Designing a minibinder against a DUF22 domain-containing protein

The chemical problem at this site was to cover a surface of mixed character. Short strands and loops offer backbone groups that need precisely placed hydrogen-bond partners, while nonpolar side chains that favor burial lie among charged ones that favor water or an opposite charge. The target was a DUF22 domain-containing protein from Methanosarcinales, or possibly one domain of it, and the binder was an 84-residue miniprotein. All structures and outcomes here were computed, with each verdict resting on a predicted score for the interface and none on a measurement.

Target sequence: MAGNENVLSVPIQLVLGGMDHIERENVSAVPYHFTISTEGKWEMLISAGYVEVTKGDVIQIPIKKTVVYENTVSLPCAFCHHALGTVLKVQSEGMALVESKRNISSIVFLPILDGMIEKGDLLGVINVFPIIVNR

Starting binder sequence: GYEDLTADEFVEEYSKKFPDAKEDLERLANGEQAEAKLNFTDFDPDFAIAMAKAFKKKSGNELYSIVVVEFEDGSLGLVSVPKF

The predicted pose of the binder on its target:
Amino acid sequence: MAGNENVLSVPIQLVLGGMDHIERENVSAVPYHFTISTEGKWEMLISAGYVEVTKGDVIQIPIKKTVVYENTVSLPCAFCHHALGTVLKVQSEGMALVESKRNISSIVFLPILDGMIEKGDLLGVINVFPIIVNR
Amino acid sequence: GYEDLTADEFVEEYSKKFPDAKEDLERLANGEQAEAKLNFTDFDPDFAIAMAKAFKKKSGNELYSIVVVEFEDGSLGLVSVPKF
Repeated sequence: MAGNENVLSVPIQLVLGGMDHIERENVSAVPYHFTISTEGKWEMLISAGYVEVTKGDVIQIPIKKTVVYENTVSLPCAFCHHALGTVLKVQSEGMALVESKRNISSIVFLPILDGMIEKGDLLGVINVFPIIVNR
Repeated sequence: GYEDLTADEFVEEYSKKFPDAKEDLERLANGEQAEAKLNFTDFDPDFAIAMAKAFKKKSGNELYSIVVVEFEDGSLGLVSVPKF
């Protein structure tokens, strides 16, 4: 955006990491404005393995590599796609801008029943929409 | 059957035929973060699942579980994954 003198940056703290370590990073953030496309795409989160799950025991599940391309936003699909549980989040190593390509090879799963997740199971869906960042 | 094998028995029997995997299998069985490719057997994930269960039983690890994964080349293997 040319002439952004009226846009204030906001100090925020990113909290990143995993199960045995978190890191805090202070950054100065400027909110994006963007126009969203009316054409979206489903990206399916498909199990790449055989995972024994126990009700309530949250576990990471490897998935078939999924790419969320640059200049897109993603929204979780609210519908349950697996009888044994639901995807809580996709795993990423850090915060990426919407302009960045994001590779996803695992997800965090909350089981609601005991059982076996099998290779090829549909675990969830994200809705991905192209955007144009407005300046 | 292989369902009666312990983790140590799995490592010993498998390593006789495929010694290159031994170190990674031992690390998995001892609860370390690791992965081990298995030689692909035609459409028999049950062996890999039984091995993973035996390794989970031995390790008792609170941070990682062990799961069976198909790698991009079609081979199966055991991989440690985080628990939460």

In the starting model, the binder's second strand made backbone hydrogen bonds with target A48 and Y50, and its C-terminal end did the same with target V58 and Q60. Its third helix lay against target Y50. Each candidate was made from, and compared with, the best design up to that point, called the parent sequence.

The first candidate carried P45V in the third helix, where the proline rested against target Y50. By the score it was level with the parent sequence and was not kept. Valine still touched Y50, and elsewhere small contacts shifted around target M19, D20 and A48. Either compact nonpolar side chain seemed to suit the tyrosine ring.

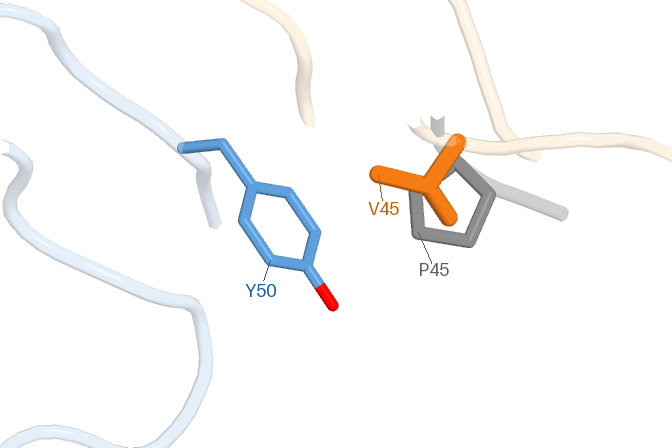
P45V beside target Y50, with the old side chain in gray, the new one in orange and target residues in blue. Only one of the repeated predictions is pictured each time, with dashes for its possible hydrogen bonds; the description keeps to bonds found in a majority of the models.

K56E, farther along that helix, reversed the charge of a lysine that formed a salt bridge with target E52. The candidate was inferior by the score, and no reliable binding pose was predicted. Placing one carboxylate near another probably turned an attraction into a repulsion.

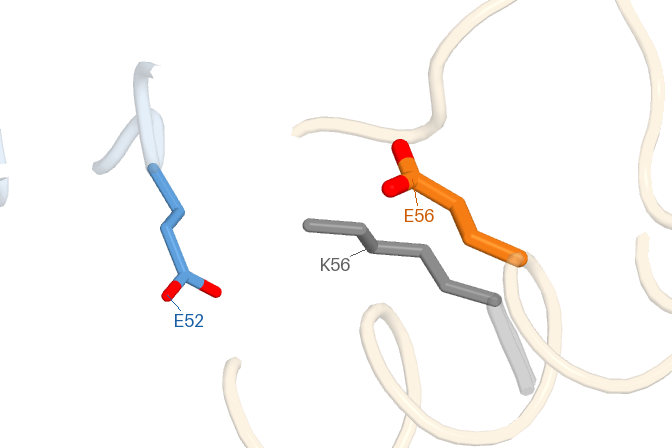
K56E and target E52.

D4K+P45V combined a charge reversal at a loop residue lacking any steady target contact with the replacement of the proline beside target Y50. The score did not separate it from the parent sequence, which stayed in place. K4 also made no lasting contact, V45 lay against Y50, and binder V69 picked up target A48. The charge at position 4 appeared to matter little.

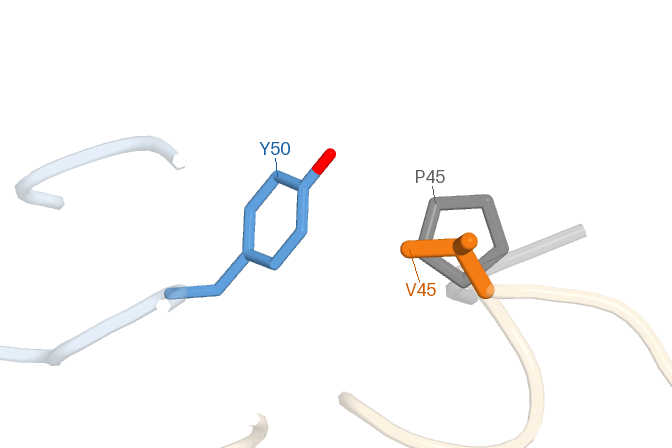
P45V next to target Y50.

I49N put a polar amide in place of a third-helix isoleucine that leaned on target Y50. This proved inferior by the score, and the complex could not be modelled with confidence. Asparagine offers less nonpolar surface to an aromatic ring and suits helices less well, and either property could have contributed.

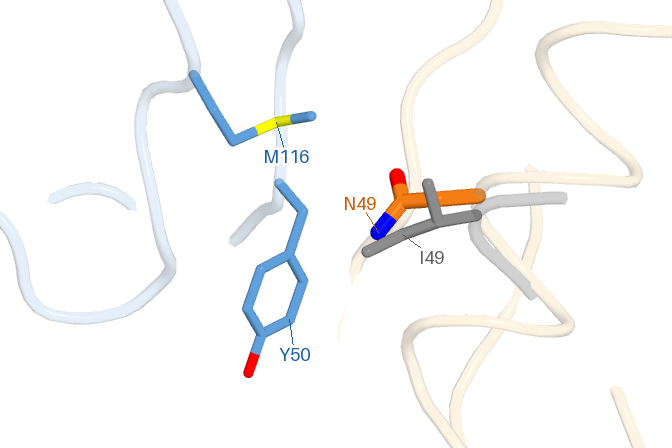
I49N with target Y50 and M116.

L63F+E70K changed a loop leucine touching target M19 and a second-strand glutamate. That glutamate hydrogen-bonded through its backbone to target A48, and its side chain lay along target K119 and formed a salt bridge with it. By the score the pair was far inferior, with no dependable pose. Setting lysine against lysine was a plausible cause, although the bulkier phenylalanine may have shared the blame.

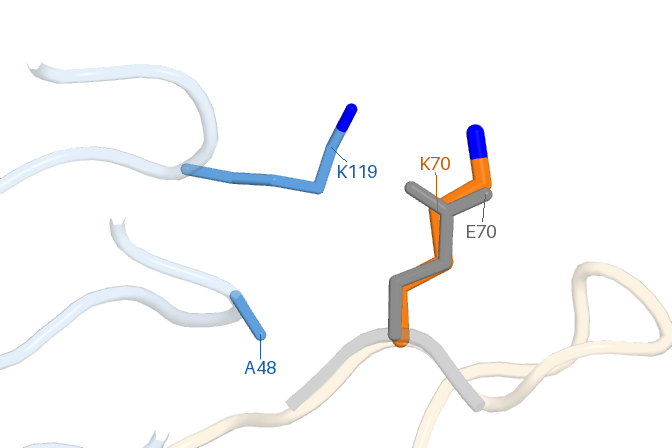
E70K near target A48 and K119, with the variant laid onto the earlier design's pose.

E72W replaced a loop glutamate that was salt-bridged to target K65. The result was inferior by the score, and the binder's placement became uncertain. Tryptophan could not supply the negative charge, and its large ring may have fitted poorly there.

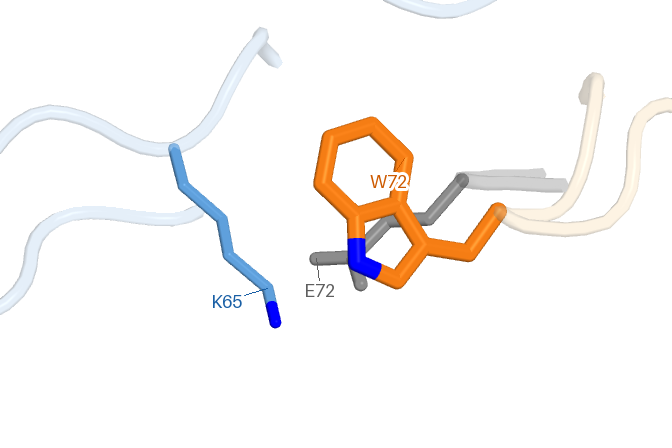
E72W and target K65.

L63M exchanged the loop leucine on target M19 for a more flexible side chain of similar size. It tied with the parent sequence by the score and was set aside. The methionine touched target D20 instead, suggesting that the leucine's contact with M19 was dispensable.

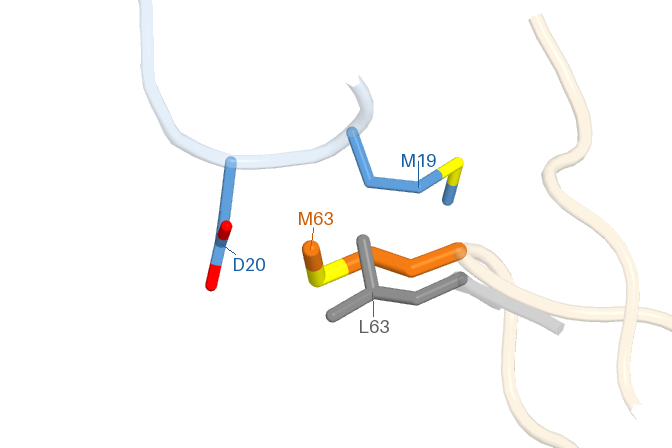
L63M with target M19 and D20.

S65R introduced a long, charged side chain into the second strand, where serine only grazed target I59. The candidate came out far inferior by the score, and the prediction gave no trustworthy complex. The serine's faint contact could hardly explain so large a loss. More likely, arginine lacked room or brought a charge too close to the nonpolar I59.

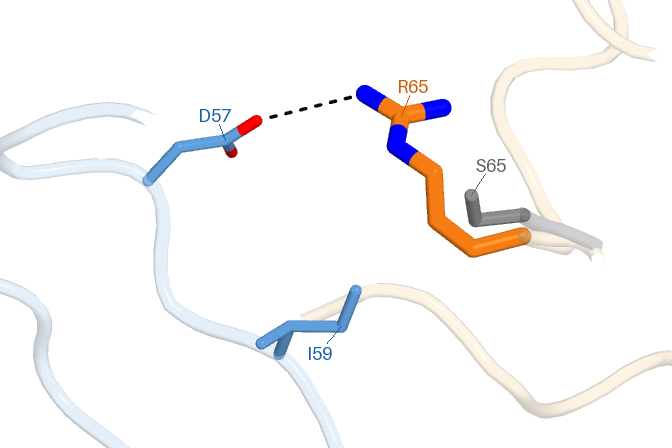
S65R with target D57 and I59.

F84S altered the binder's C-terminal residue, whose phenylalanine touched target M19, V58, I59, Q60 and V108 and made a backbone hydrogen bond with V58. It was superior by the score and became the parent sequence. Serine kept the backbone bond, added a hydrogen bond to the V58 backbone and touched only that residue. Binder K83 now lay against target I59, while binder L63 left M19. Polar pairing at the chain end may have been worth more than the ring's broad contact.

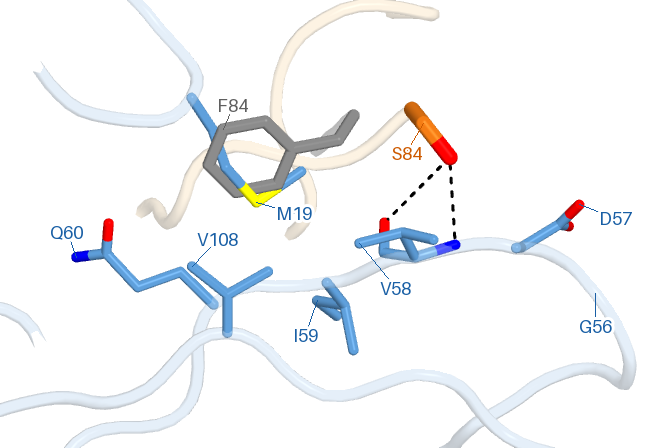
F84S among target M19, G56, D57, V58, I59, Q60 and V108.

V68R+E70D changed two second-strand residues. The valine lay against target Y50 and hydrogen-bonded to its backbone, while the glutamate paired with the backbone of target A48 and the charge of target K119. The score rated the candidate far inferior, and no convincing pose emerged. Arginine may have crowded the tyrosine, or the shorter aspartate may have failed to reach K119. Both are also weaker strand formers than the residues they replaced, so the cause remained open.

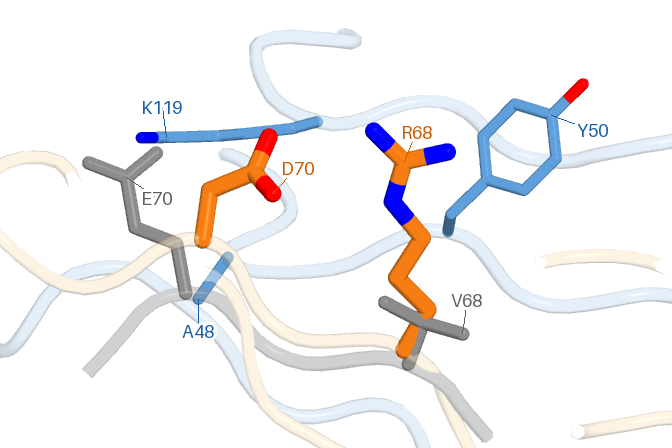
V68R+E70D with target A48, Y50 and K119.

V69Q+E72D replaced a second-strand valine resting on target P62 and shortened the loop glutamate, which in the current parent sequence only brushed target K65. This candidate was superior by the score, and both mutations were carried forward. Glutamine maintained the P62 contact, and aspartate formed a salt bridge with K65. The shorter acid may have held its charge in a better position, but neither mutation was tested alone.

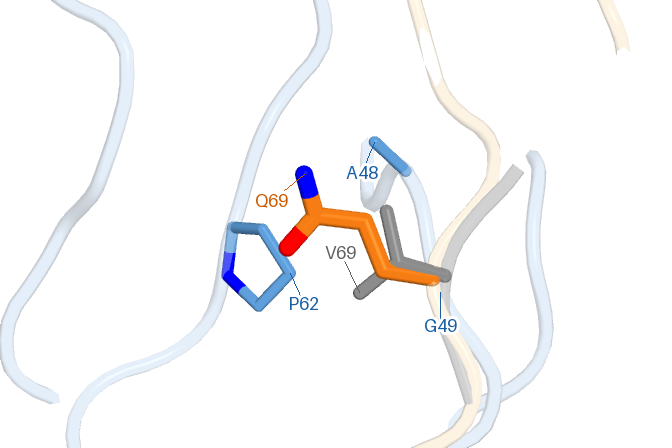
V69Q with target A48, G49 and P62.

D72Q+P82S removed the charge that paired with target K65 and replaced a third-strand proline. That proline touched target M19, D20 and Q60 and made a backbone hydrogen bond with Q60. The combination was far inferior by the score and could not be placed reliably on the target. Losing the salt bridge would agree with the E72W result, but serine also gave up proline's rigidity and nonpolar surface, and the effects could not be separated.

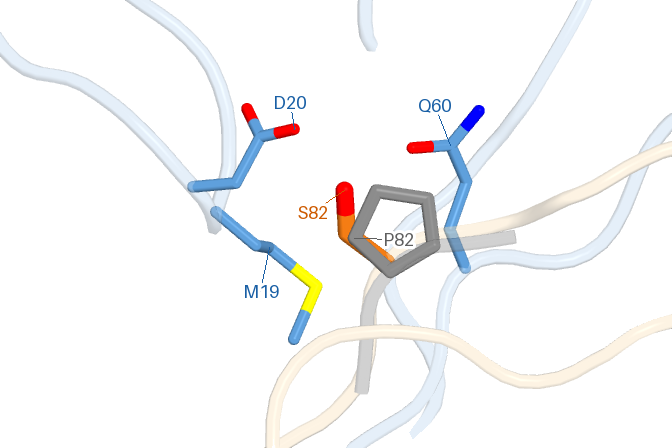
P82S with target M19, D20 and Q60.

P45V+V67I changed the helix proline beside target Y50 and enlarged a second-strand valine that touched target V51. By the score it was superior, and it took over as the parent sequence. V45 stayed on Y50, and I67 reached target P62 as well as V51, although binder Y64 lost touch with target D20. Isoleucine probably filled the nonpolar space more fully while keeping a branched shape suited to a strand. The earlier ties with P45V pointed toward V67I, though it was never tested alone.

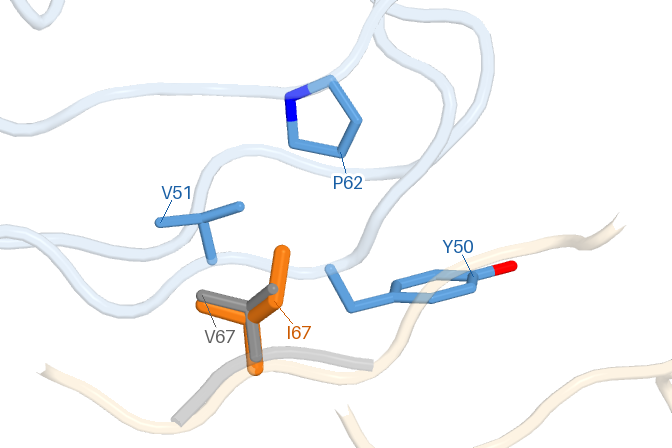
V67I with target Y50, V51 and P62.

N39D added a negative charge at a loop position that had no steady contact with the target. The score was essentially unchanged, and the mutation was dropped. Aspartate likewise stayed clear of the target, and binder Y64 regained target D20 without evident benefit.

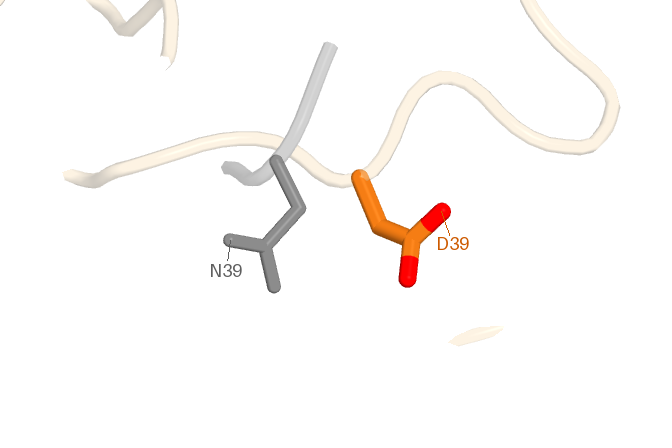
N39D, with no target residue close enough to be drawn.

F43A removed an aromatic ring from the loop before the third helix, where it made no lasting target contact. The candidate was superior by the score and was adopted as the parent sequence. Alanine made no such contact either, and the only addition was distant, between binder S84 and target V58. The contacts did not explain the gain, which may have come from an adjustment within the binder.

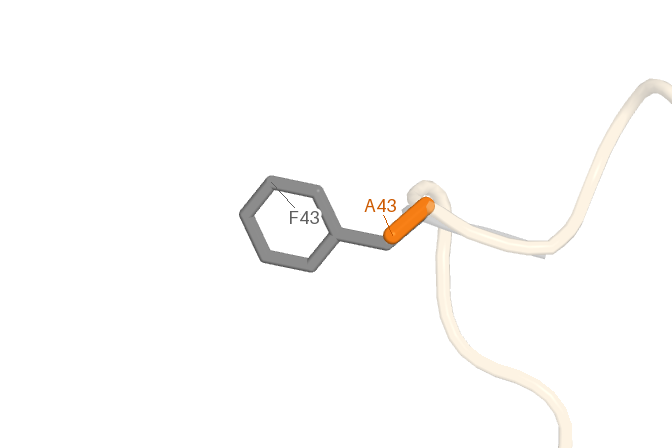
F43A, with no target residue near enough to be shown.

V45Y placed a large aromatic side chain where the helix valine met target Y50. It was inferior by the score and was discarded. The new tyrosine still touched Y50, so contact alone was not enough. Since proline and valine had both been tolerated, the position seemed to favor a compact residue.

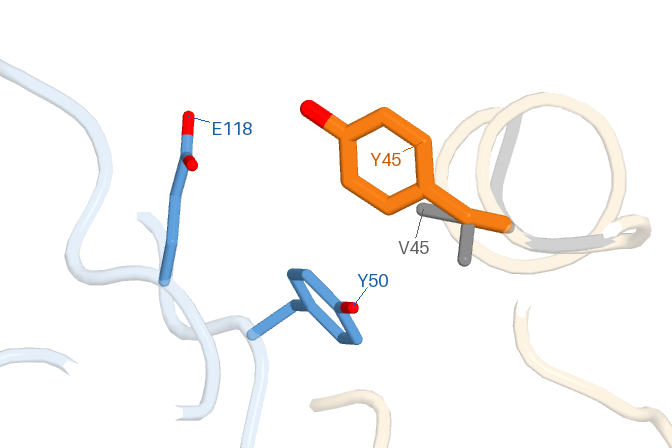
V45Y with target Y50 and E118.

L76A trimmed a third-strand leucine that lay at the very edge of contact with target Y50 and K119. The score judged it inferior to the parent sequence. Alanine had no steady contact with the target. The leucine may have helped enclose Y50 or supported the binder's own sheet, roles that its marginal contacts would understate.

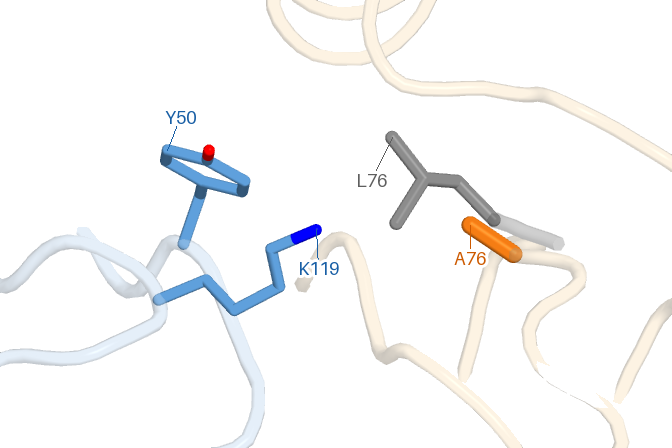
L76A with target Y50 and K119.

D42E lengthened a loop aspartate that, in the parent sequence, formed a salt bridge with target K119. The two were comparable by the score, so aspartate was retained. Glutamate preserved the salt bridge and added a hydrogen bond to target Y50. Its greater flexibility may have offset the value of that bond.

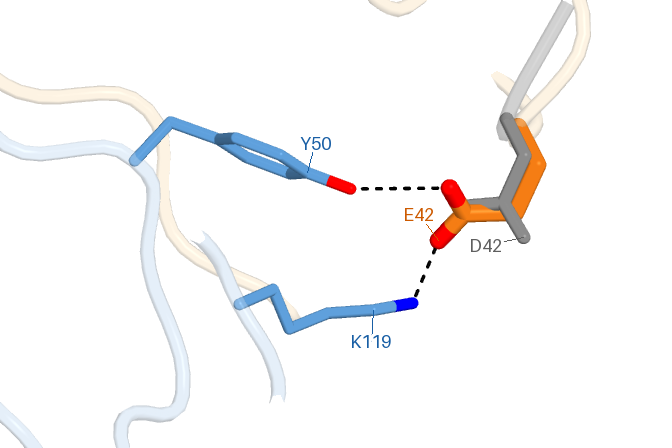
D42E with target Y50 and K119.

The best design overall was therefore the F43A candidate, which carried F43A+P45V+V67I+V69Q+E72D+F84S. It was far superior to the starting design by the score, and its interface was predicted with confidence.

Final binder sequence: GYEDLTADEFVEEYSKKFPDAKEDLERLANGEQAEAKLNFTDADVDFAIAMAKAFKKKSGNELYSIIVQEFDDGSLGLVSVPKS

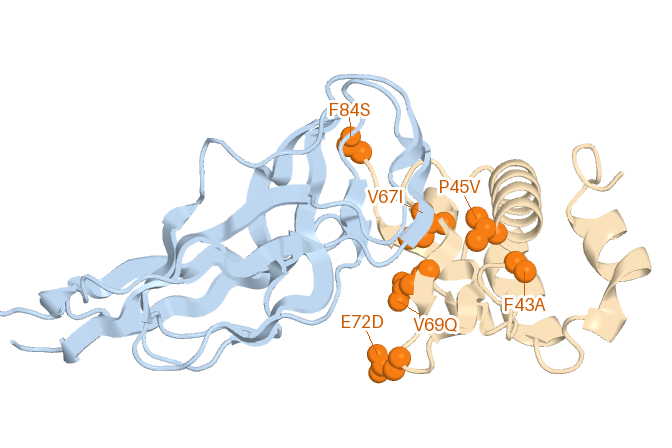
The whole final complex, with the target in pale blue, the binder in pale orange and side chains that differ from the start as orange spheres.

The predictions favored a binder that paired its backbone with the target in two regions, through binder V68 and E70 to target Y50 and A48, and through binder P82 and S84 to target Q60 and V58. They favored modest nonpolar side chains around target Y50, supplied by binder V45, I49 and V68, with leucine kept nearby at 76. Target V51 and P62 were well served by isoleucine at binder 67, alongside glutamine at 69. Serine was preferred to phenylalanine at the C-terminus, and alanine to phenylalanine at 43, the latter for unclear reasons.

The predictions also favored complementary charges, with acids at binder 42 and 70 facing target K119, aspartate at 72 facing target K65, and lysine over glutamate at 56, near target E52. The changes they disfavored were bulky residues at binder 45, 65 and 72, a polar residue at 49, and like charges set against each other. Binder E70, V68 and P82 were changed only within paired mutations, but each of those pairs lost heavily, so the predictions favor leaving them intact.